# Tuning a minibinder against a Sel1 repeat protein

A phenylalanine projected from a loop near the start of the target, a Sel1 repeat family protein from Bacteroidales, marking one end of the site covered by a 91-residue minibinder. All structures and outcomes here came from computational prediction, and real binding may differ.

Target sequence: MSKLSEQINHYKEIIESDEPFSMKDEAWYMMGQAYRQLADFKKAFTCFKKAAGLNYSEAFAMVGDAYLDAQGVKKNPAKARLWYKKGADMGEITATLKLADCYKRGIGGLVDYSKAMEQYLHLAERTGRFWDKYADSIGRALYEIGNMYLNGLGVPVDLKKAARYFKLAAKKGNPDAENVLNSERFKDFTR

Starting binder: MSKIKITMFDLEQIVDSGDKEFLNKIAEAAKDPEFRKKYPEKEIDELIELIDKLLKVPKDDPEFEVLAKKIKYLLKKNPGLLKGLVKKFNK

Folding the sequences together gives this model.
């Protein structure tokens, strides 16, 4: 009780402050996260919308999730896709991944494998140590690219490219890629 | 070897990281005379000053976080400048 309530009060003080250089966008976002942990989804949604209004990049995916999962707002997958696109246009990692998933699975609109691949590749381009804190998301994007080559989704089937992307995803710690590489199907590619 | 392309999100992450190579590239982009003609000079000068200060401060110094927040605030208040820096960086 007191830990989350103390966090909310702390961020309210930041939001209400007249101090220059205050990070009110982050404070709204963090307050939204605290309300979500309390299952106060209406307040969480309001907080994420305010953070997004201040261009806090991570908030767009949270608003999208709220529309997709009916958390504090009526379910609307089409709006979810639009909010993910807003975050993806800023390059935010989670929103880009969620948008790619929307295109691949037809969430909030038509399936578009070409657009899905484009978004997953935007994530795959983020290499090097600078991106280590996003390894789970980048690894999942790499796995999805491998899956698309394996199954011919928007691209011709190419098992060699699939194996290459699965190896990159496994290097990022993606467990599904590890399982695929250990399967009978890929025995000859790993040798 | 392909060029690294950055986004607006990446630029903010670079500031938080304190990566000196990328911070120097941002400052050099902001100093380019053709860039300076297209965007507000006062905000460009403030950005360069803040980056120069940030480059002199160790990452574990409390002042680092203050300067990084000031740079991010400046960029968020000036989305045209932020977008222009991203374009310049990706050329």
């Amino acid at each position: 009780m007191s830990k989350l309530s103390e966090q909310i009060n702390h961020y309210k003080e930041i939001i209400e402050s007249d101090e220059p250089f205050s990070m009110k966008d982050e404070a709204w976002y963090m307050m939204g996260q605290a309300y979500r942990q309390l299952a106060d989804f209406k307040k969480a949604f309001t907080c994420f919308k305010k953070a997004a209004g201040l261009n806090y990049s991570e908030a767009f995916a949270m608003v999208g999730d709220a529309y997709l999962d009916a958390q504090g707002v009526k379910k609307n997958p089409a709006k979810a896709r639009l909010w993910y696109k807003k975050g993806a246009d800023m390059g935010e990692i989670t929103a880009t991944l969620k948008l790619a998933d929307c295109y691949k699975r037809g969430i909030g609109g038509l399936v578009d494998y070409s657009k899905a691949m484009e978004q997953y590749l935007h994530l795959a381009e983020r290499t090097g140590r600078f991106w280590d804190k996003y390894a789970d998301s980048i690894g999942r994007a790499l796995y999805e690219i491998g899956n698309m080559y394996l199954n011919g989704l928007g691209v011709p089937v190419d098992l060699k490219k699939a194996a290459r992307y699965f190896k990159l995803a496994a290097k990022k710690g993606n467990p599904d890629a590890e399982n695929v590489l250990n399967s009978e199907r890929f025995k000859d590619f790993t040798r | 070897m392909s060029k690294i392309k950055i986004t607006m999100f990446d630029l903010e992450q670079i500031v938080d990281s304190g990566d000196k190579e990328f911070l120097n590239k941002i400052a050099e982009a902001a100093k380019d005379p053709e860039f300076r003609k297209k965007y507000p000079e006062k905000e460009i000068d403030e950005l360069i000053e803040l980056i120069d200060k940030l480059l002199k401060v160790p990452k574990d110094d409390p002042e680092f976080e203050v300067l990084a927040k000031k740079i991010k605030y400046l960029l968020k208040k000036n989305p045209g400048l932020l977008k222009g820096l991203v374009k310049k960086f990706n050329k």

That phenylalanine, target F21, met K70 and Y73 in binder helix 5, while nearby K76 formed a salt bridge with target D25. In binder helix 1, F9 lay among target S57, G91, E92, I93 and Y134, and its backbone hydrogen-bonded to that of target M90. Binder D10 paired with target R126, and binder I14 and S17 rested on target F130.

Each variant was compared with the parent sequence, meaning the best binder up to that point.

## 1. F9R and E12M

F9R and E12M were evaluated together for their effect on binding, and the prediction was strongly unfavorable. In helix 1, the well-packed F9 ring became a flexible cation, while E12, which had only grazed target S57, lost its charge. No reliable complex emerged, and the two effects could not be separated.

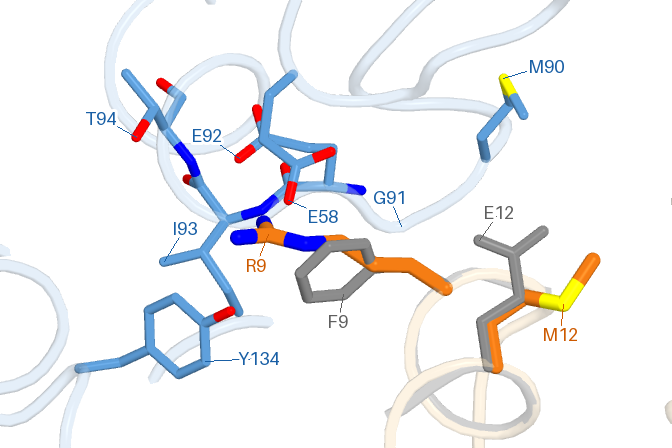
F9R and E12M laid onto the parent's pose near target E58, M90, I93 and Y134, with old side chains gray, new ones orange and target residues blue. In every panel, a dashed line is a polar contact in that particular model; a bond that most other predictions lack is treated as absent in the text.

## 2. F9E

As far as predicted binding went, F9E was highly detrimental. The model could no longer place the binder with confidence. Glutamate probably could not replace the ring's packing against target I93 and Y134, and it would have brought negative charge toward target E92.

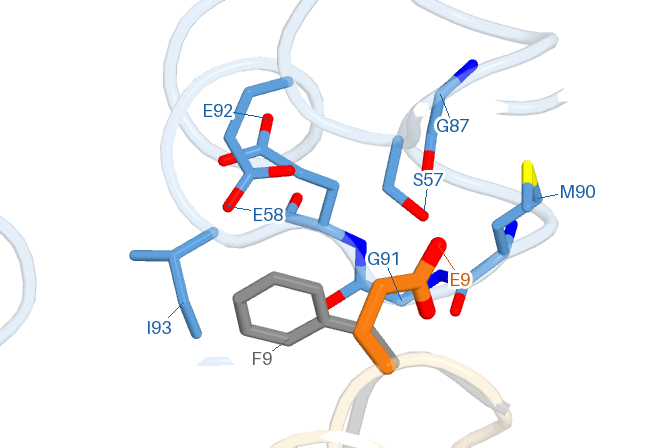
F9E laid onto the parent's pose, beside target S57, E58, E92 and I93.

## 3. E46M

Per the model, E46M probably enhanced recognition of the target. E46, in helix 4, had made no lasting contact, whereas methionine packed against target F21, as did binder L50. A flexible nonpolar chain plausibly suited that ring better than a carboxylate. Binder T7 and E12 also gained hydrogen bonds, to the target's M90 backbone and S57 respectively. E46M joined the parent sequence.

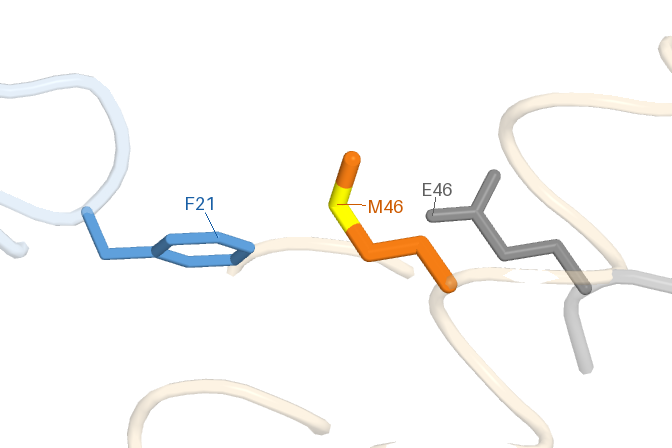
E46M beside target F21.

## 4. K76Y

K76Y was expected to render the binder far less potent than the parent sequence. The helix 5 lysine had paired with target D25, besides touching target N55 and making a backbone hydrogen bond to it. Tyrosine yielded no dependable pose, suggesting that a bulky neutral ring could not stand in for the charged amine.

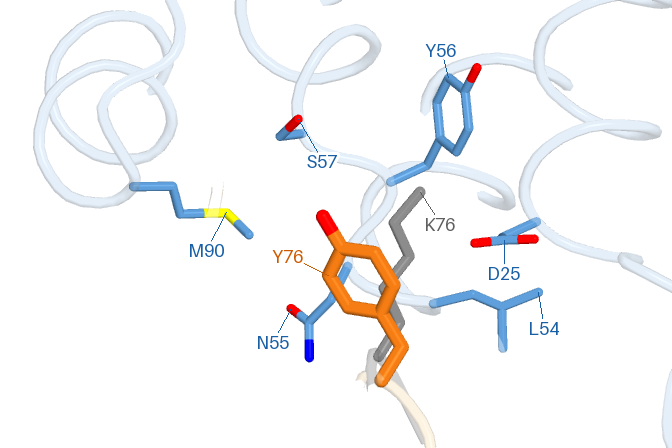
K76Y with target D25, L54, N55 and Y56.

## 5. M8L

M8L was a probable wash for target binding. At this helix 1 position, leucine leaned on target M90 just as methionine had. Either nonpolar side chain apparently served, and the parent sequence stayed unchanged.

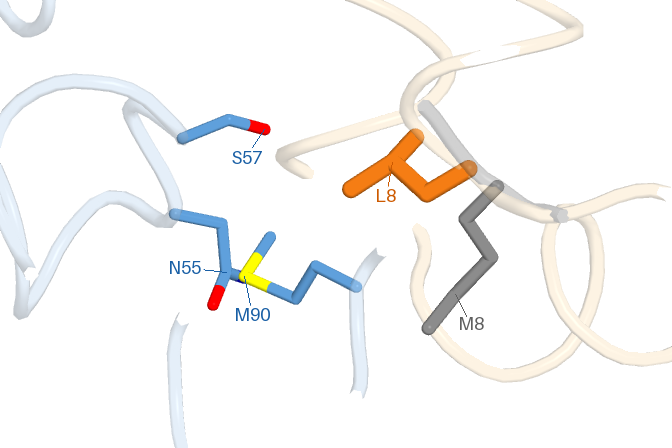
M8L near target N55, S57 and M90.

## 6. Q13L

The computed annotation for Q13L was affinity-enhancing. In helix 1, glutamine had rested on target W131, but leucine packed on target Y134, a plausible partner for a compact hydrocarbon. Binder D10 gained a hydrogen bond to target W131, and binder D19 a salt bridge to target R129. These gains may have outweighed the loss of the T7 hydrogen bond and of F9's contact with target W131. Q13L was carried forward.

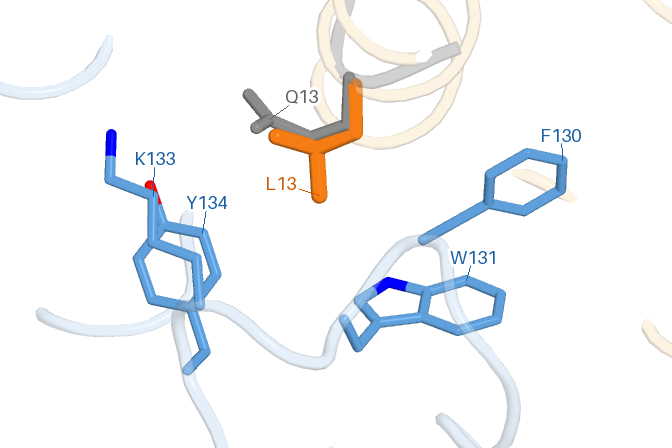
Q13L among target F130, W131, K133 and Y134.

## 7. L13M

When L13M was evaluated, the predicted effect on binding was unfavorable. Methionine reached beyond target Y134 to F130 and W131. However, binder D10 lost its hydrogen bond to target W131, and binder D19 lost contact with target R129 and F130. The wider packing seemed to come at the neighbors' expense.

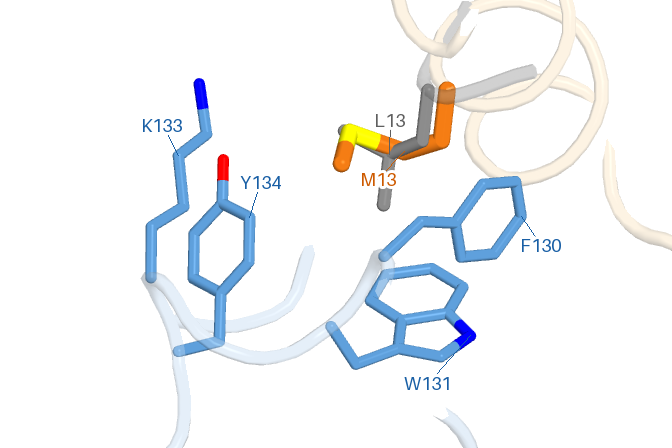
L13M among target F130, W131, K133 and Y134.

## 8. L13N

For modelled binding, L13N was severely detrimental. Asparagine touched target W131 instead of Y134, and binder D10's hydrogen bond to W131 disappeared. Although close to leucine in size, the polar amide was probably a poor match for this aromatic surface.

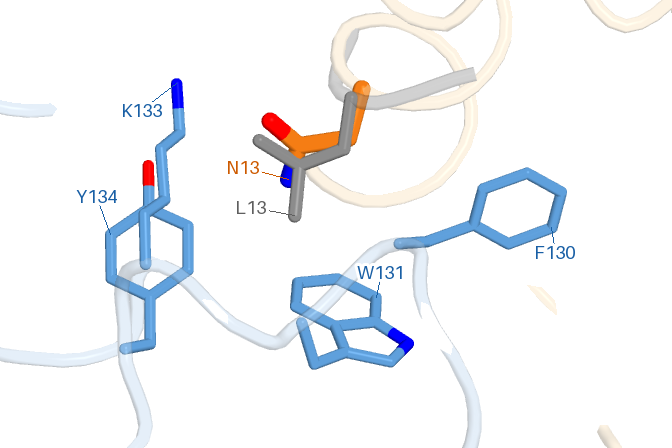
L13N near target F130, W131 and Y134.

## 9. F9Q

According to the model, F9Q probably impaired recognition greatly. With glutamine replacing the ring between target S57, I93 and Y134, no trustworthy arrangement was found. Since glutamine is neutral, charge repulsion alone seemed insufficient to explain this position's sensitivity.

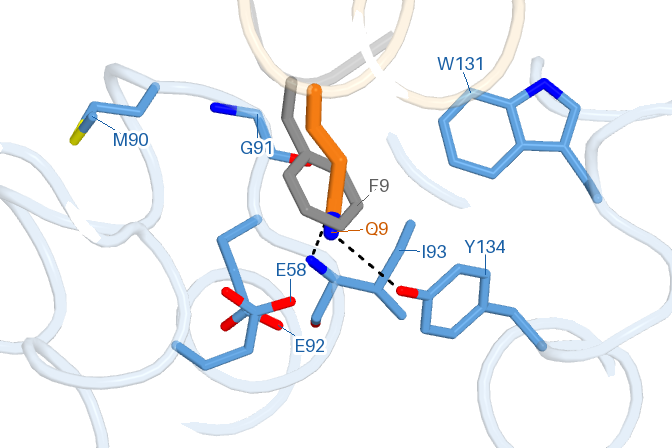
F9Q amid target E58, M90, E92, I93 and Y134.

## 10. M8P and L50F

M8P with L50F was predicted to make the binder more potent than the parent sequence. Each position kept its partner: P8 touched target M90, and F50, in helix 4, touched target F21. Proline may have steadied the start of helix 1, and phenylalanine may have covered F21 more fully, but neither was tested alone. Both entered the parent sequence.

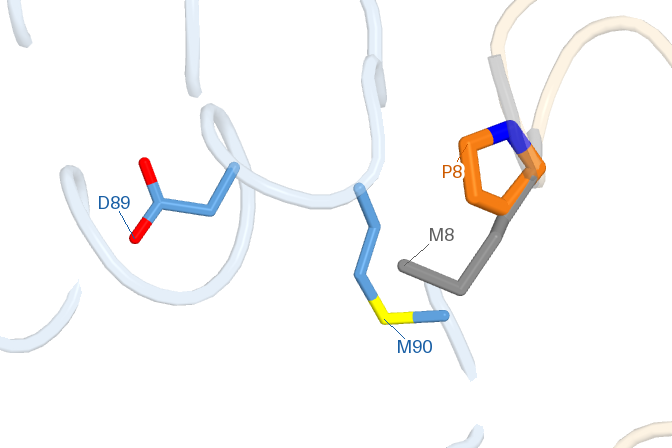
M8P beside target D89 and M90.

## 11. F9R

F9R on its own was a probable major impairment to binding. Arginine kept the backbone bond to target M90, formed a salt bridge with target E58 and hydrogen-bonded to target Y134. Yet it gave up packing on target S57, I93 and Y134, and approached the like-charged target K133. The new polar bonds apparently could not repay the loss of the ring's fit.

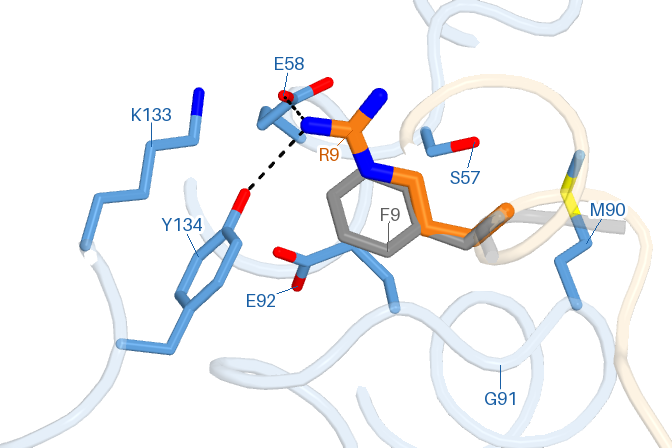
F9R with target E58, M90, K133 and Y134.

## 12. L13F

The prediction labelled L13F sharply affinity-reducing. Phenylalanine touched both target W131 and Y134, and binder T7 gained a hydrogen bond to target R126. Farther away, binder E12 lost its bond to target S57, and binder K76 let go of target N55. The larger ring may have nudged the binder out of register.

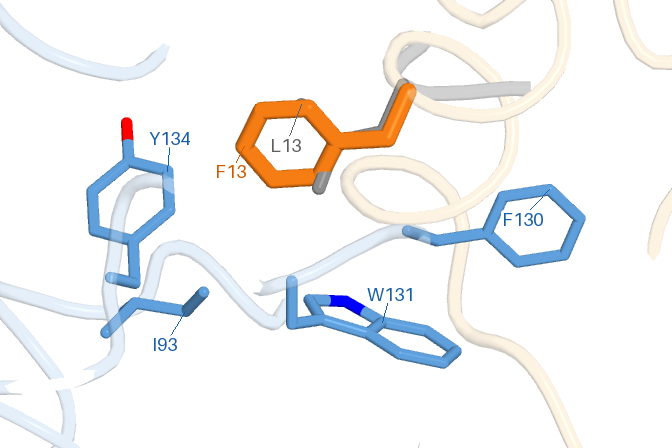
L13F among target I93, F130, W131 and Y134.

## 13. F9Y and E12R

F9Y and E12R were assessed as a pair, and the computed call on binding was strongly unfavorable. Tyrosine hydrogen-bonded to target E58 and Y134, but lost the packing on Y134 and the backbone bond to target M90, from which binder P8 also parted. R12 traded a hydrogen bond with target S57 for a salt bridge with E58, relieving a like-charge approach. The hydroxyl may have displaced the ring, though either substitution could have been responsible.

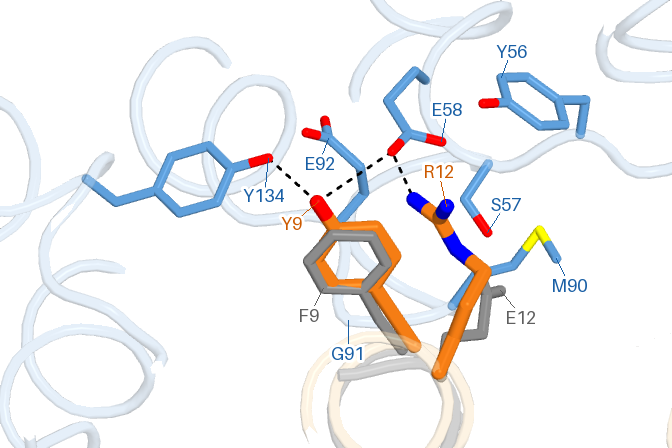
F9Y and E12R near target S57, E58, M90 and Y134.

## 14. I4K and F9L

Where predicted binding was concerned, I4K with F9L was very detrimental. I4, in the binder's opening loop, had rested on target W131 and now became charged. Leucine kept position 9 nonpolar but offered less surface than phenylalanine. The binder had no convincing placement, and the cause could not be assigned to either substitution alone.

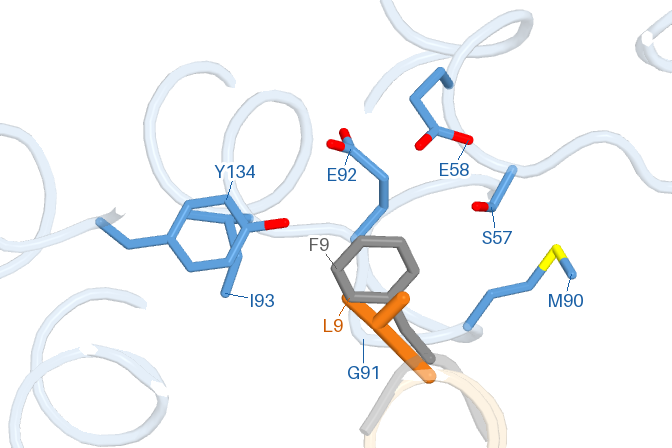
F9L near target S57, M90, I93 and Y134.

## 15. L74E

In the model, L74E probably weakened recognition substantially. Both leucine and glutamate only brushed target F21 from helix 5, so direct contact explained little. Binder M46 lost its packing on F21, however, and binder E12 its bond to target S57. The new charge may have disturbed the binder's nonpolar packing around the ring.

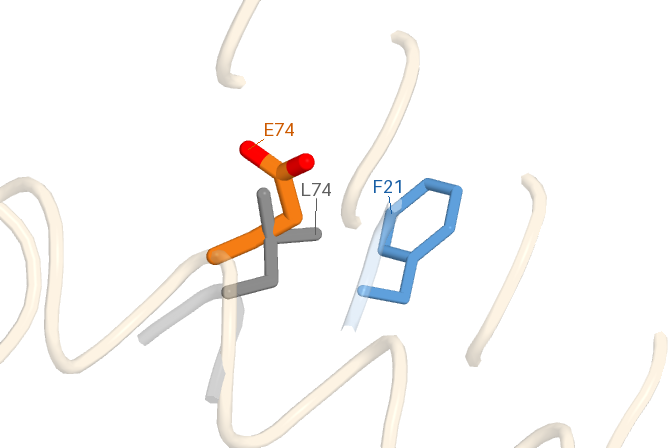
L74E beside target F21.

## 16. K70I

K70I was expected to leave the binder less potent than the parent sequence. Isoleucine kept lysine's contact with target F21 and added target M23, while binder T7 gained a bond to target R126. Binder Y73, also in helix 5, lost its contact with target D25. The branched side chain may have shifted this helix, but the contacts gave no clear explanation.

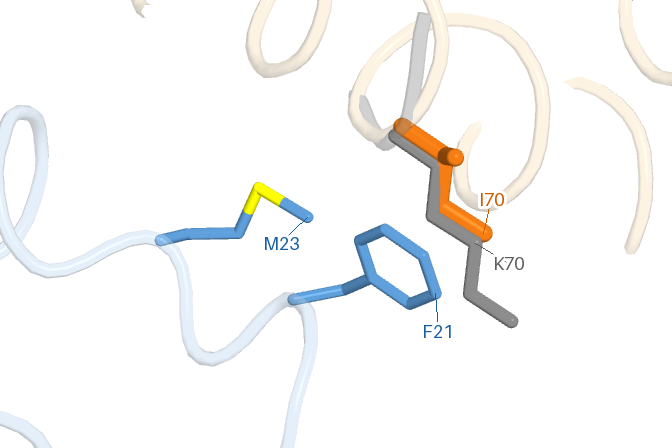
K70I with target F21 and M23.

## What the predictions favored

The best design carried M8P, Q13L, E46M and L50F. It had a confidently modelled interface and was predicted to bind far better than the starting binder.

Final binder: MSKIKITPFDLELIVDSGDKEFLNKIAEAAKDPEFRKKYPEKEIDMLIEFIDKLLKVPKDDPEFEVLAKKIKYLLKKNPGLLKGLVKKFNK

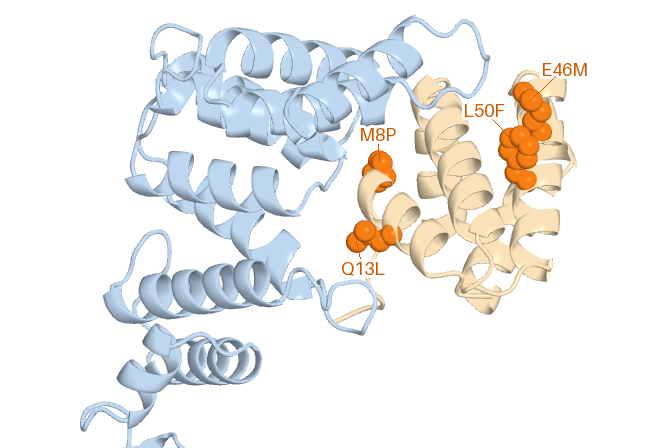
The final complex, with the target pale blue, the binder pale orange and side chains that differ from the start as orange spheres.

In helix 1, the predictions favored phenylalanine at position 9, seated among target S57, E58, I93 and Y134. Every variant replacing it fared far worse, although tyrosine and leucine were tried only alongside other substitutions. Position 13 favored leucine against target Y134 over polar, longer or aromatic side chains. Position 8 was more permissive, with methionine, leucine and proline all reaching target M90.

Around target F21, the model preferred nonpolar residues: M46, F50 (introduced together with P8) and L74. It also favored keeping lysine at position 70, beside that ring, and at position 76, opposite target D25. Binder D10 and D19, paired with target R126 and R129, completed the interface but were never varied.

The changes to avoid, by these predictions, were polar groups at positions 9 and 13, an acid at 74, and the loss of either lysine. Extra contacts at a substituted residue were a poor guide when established ones were lost.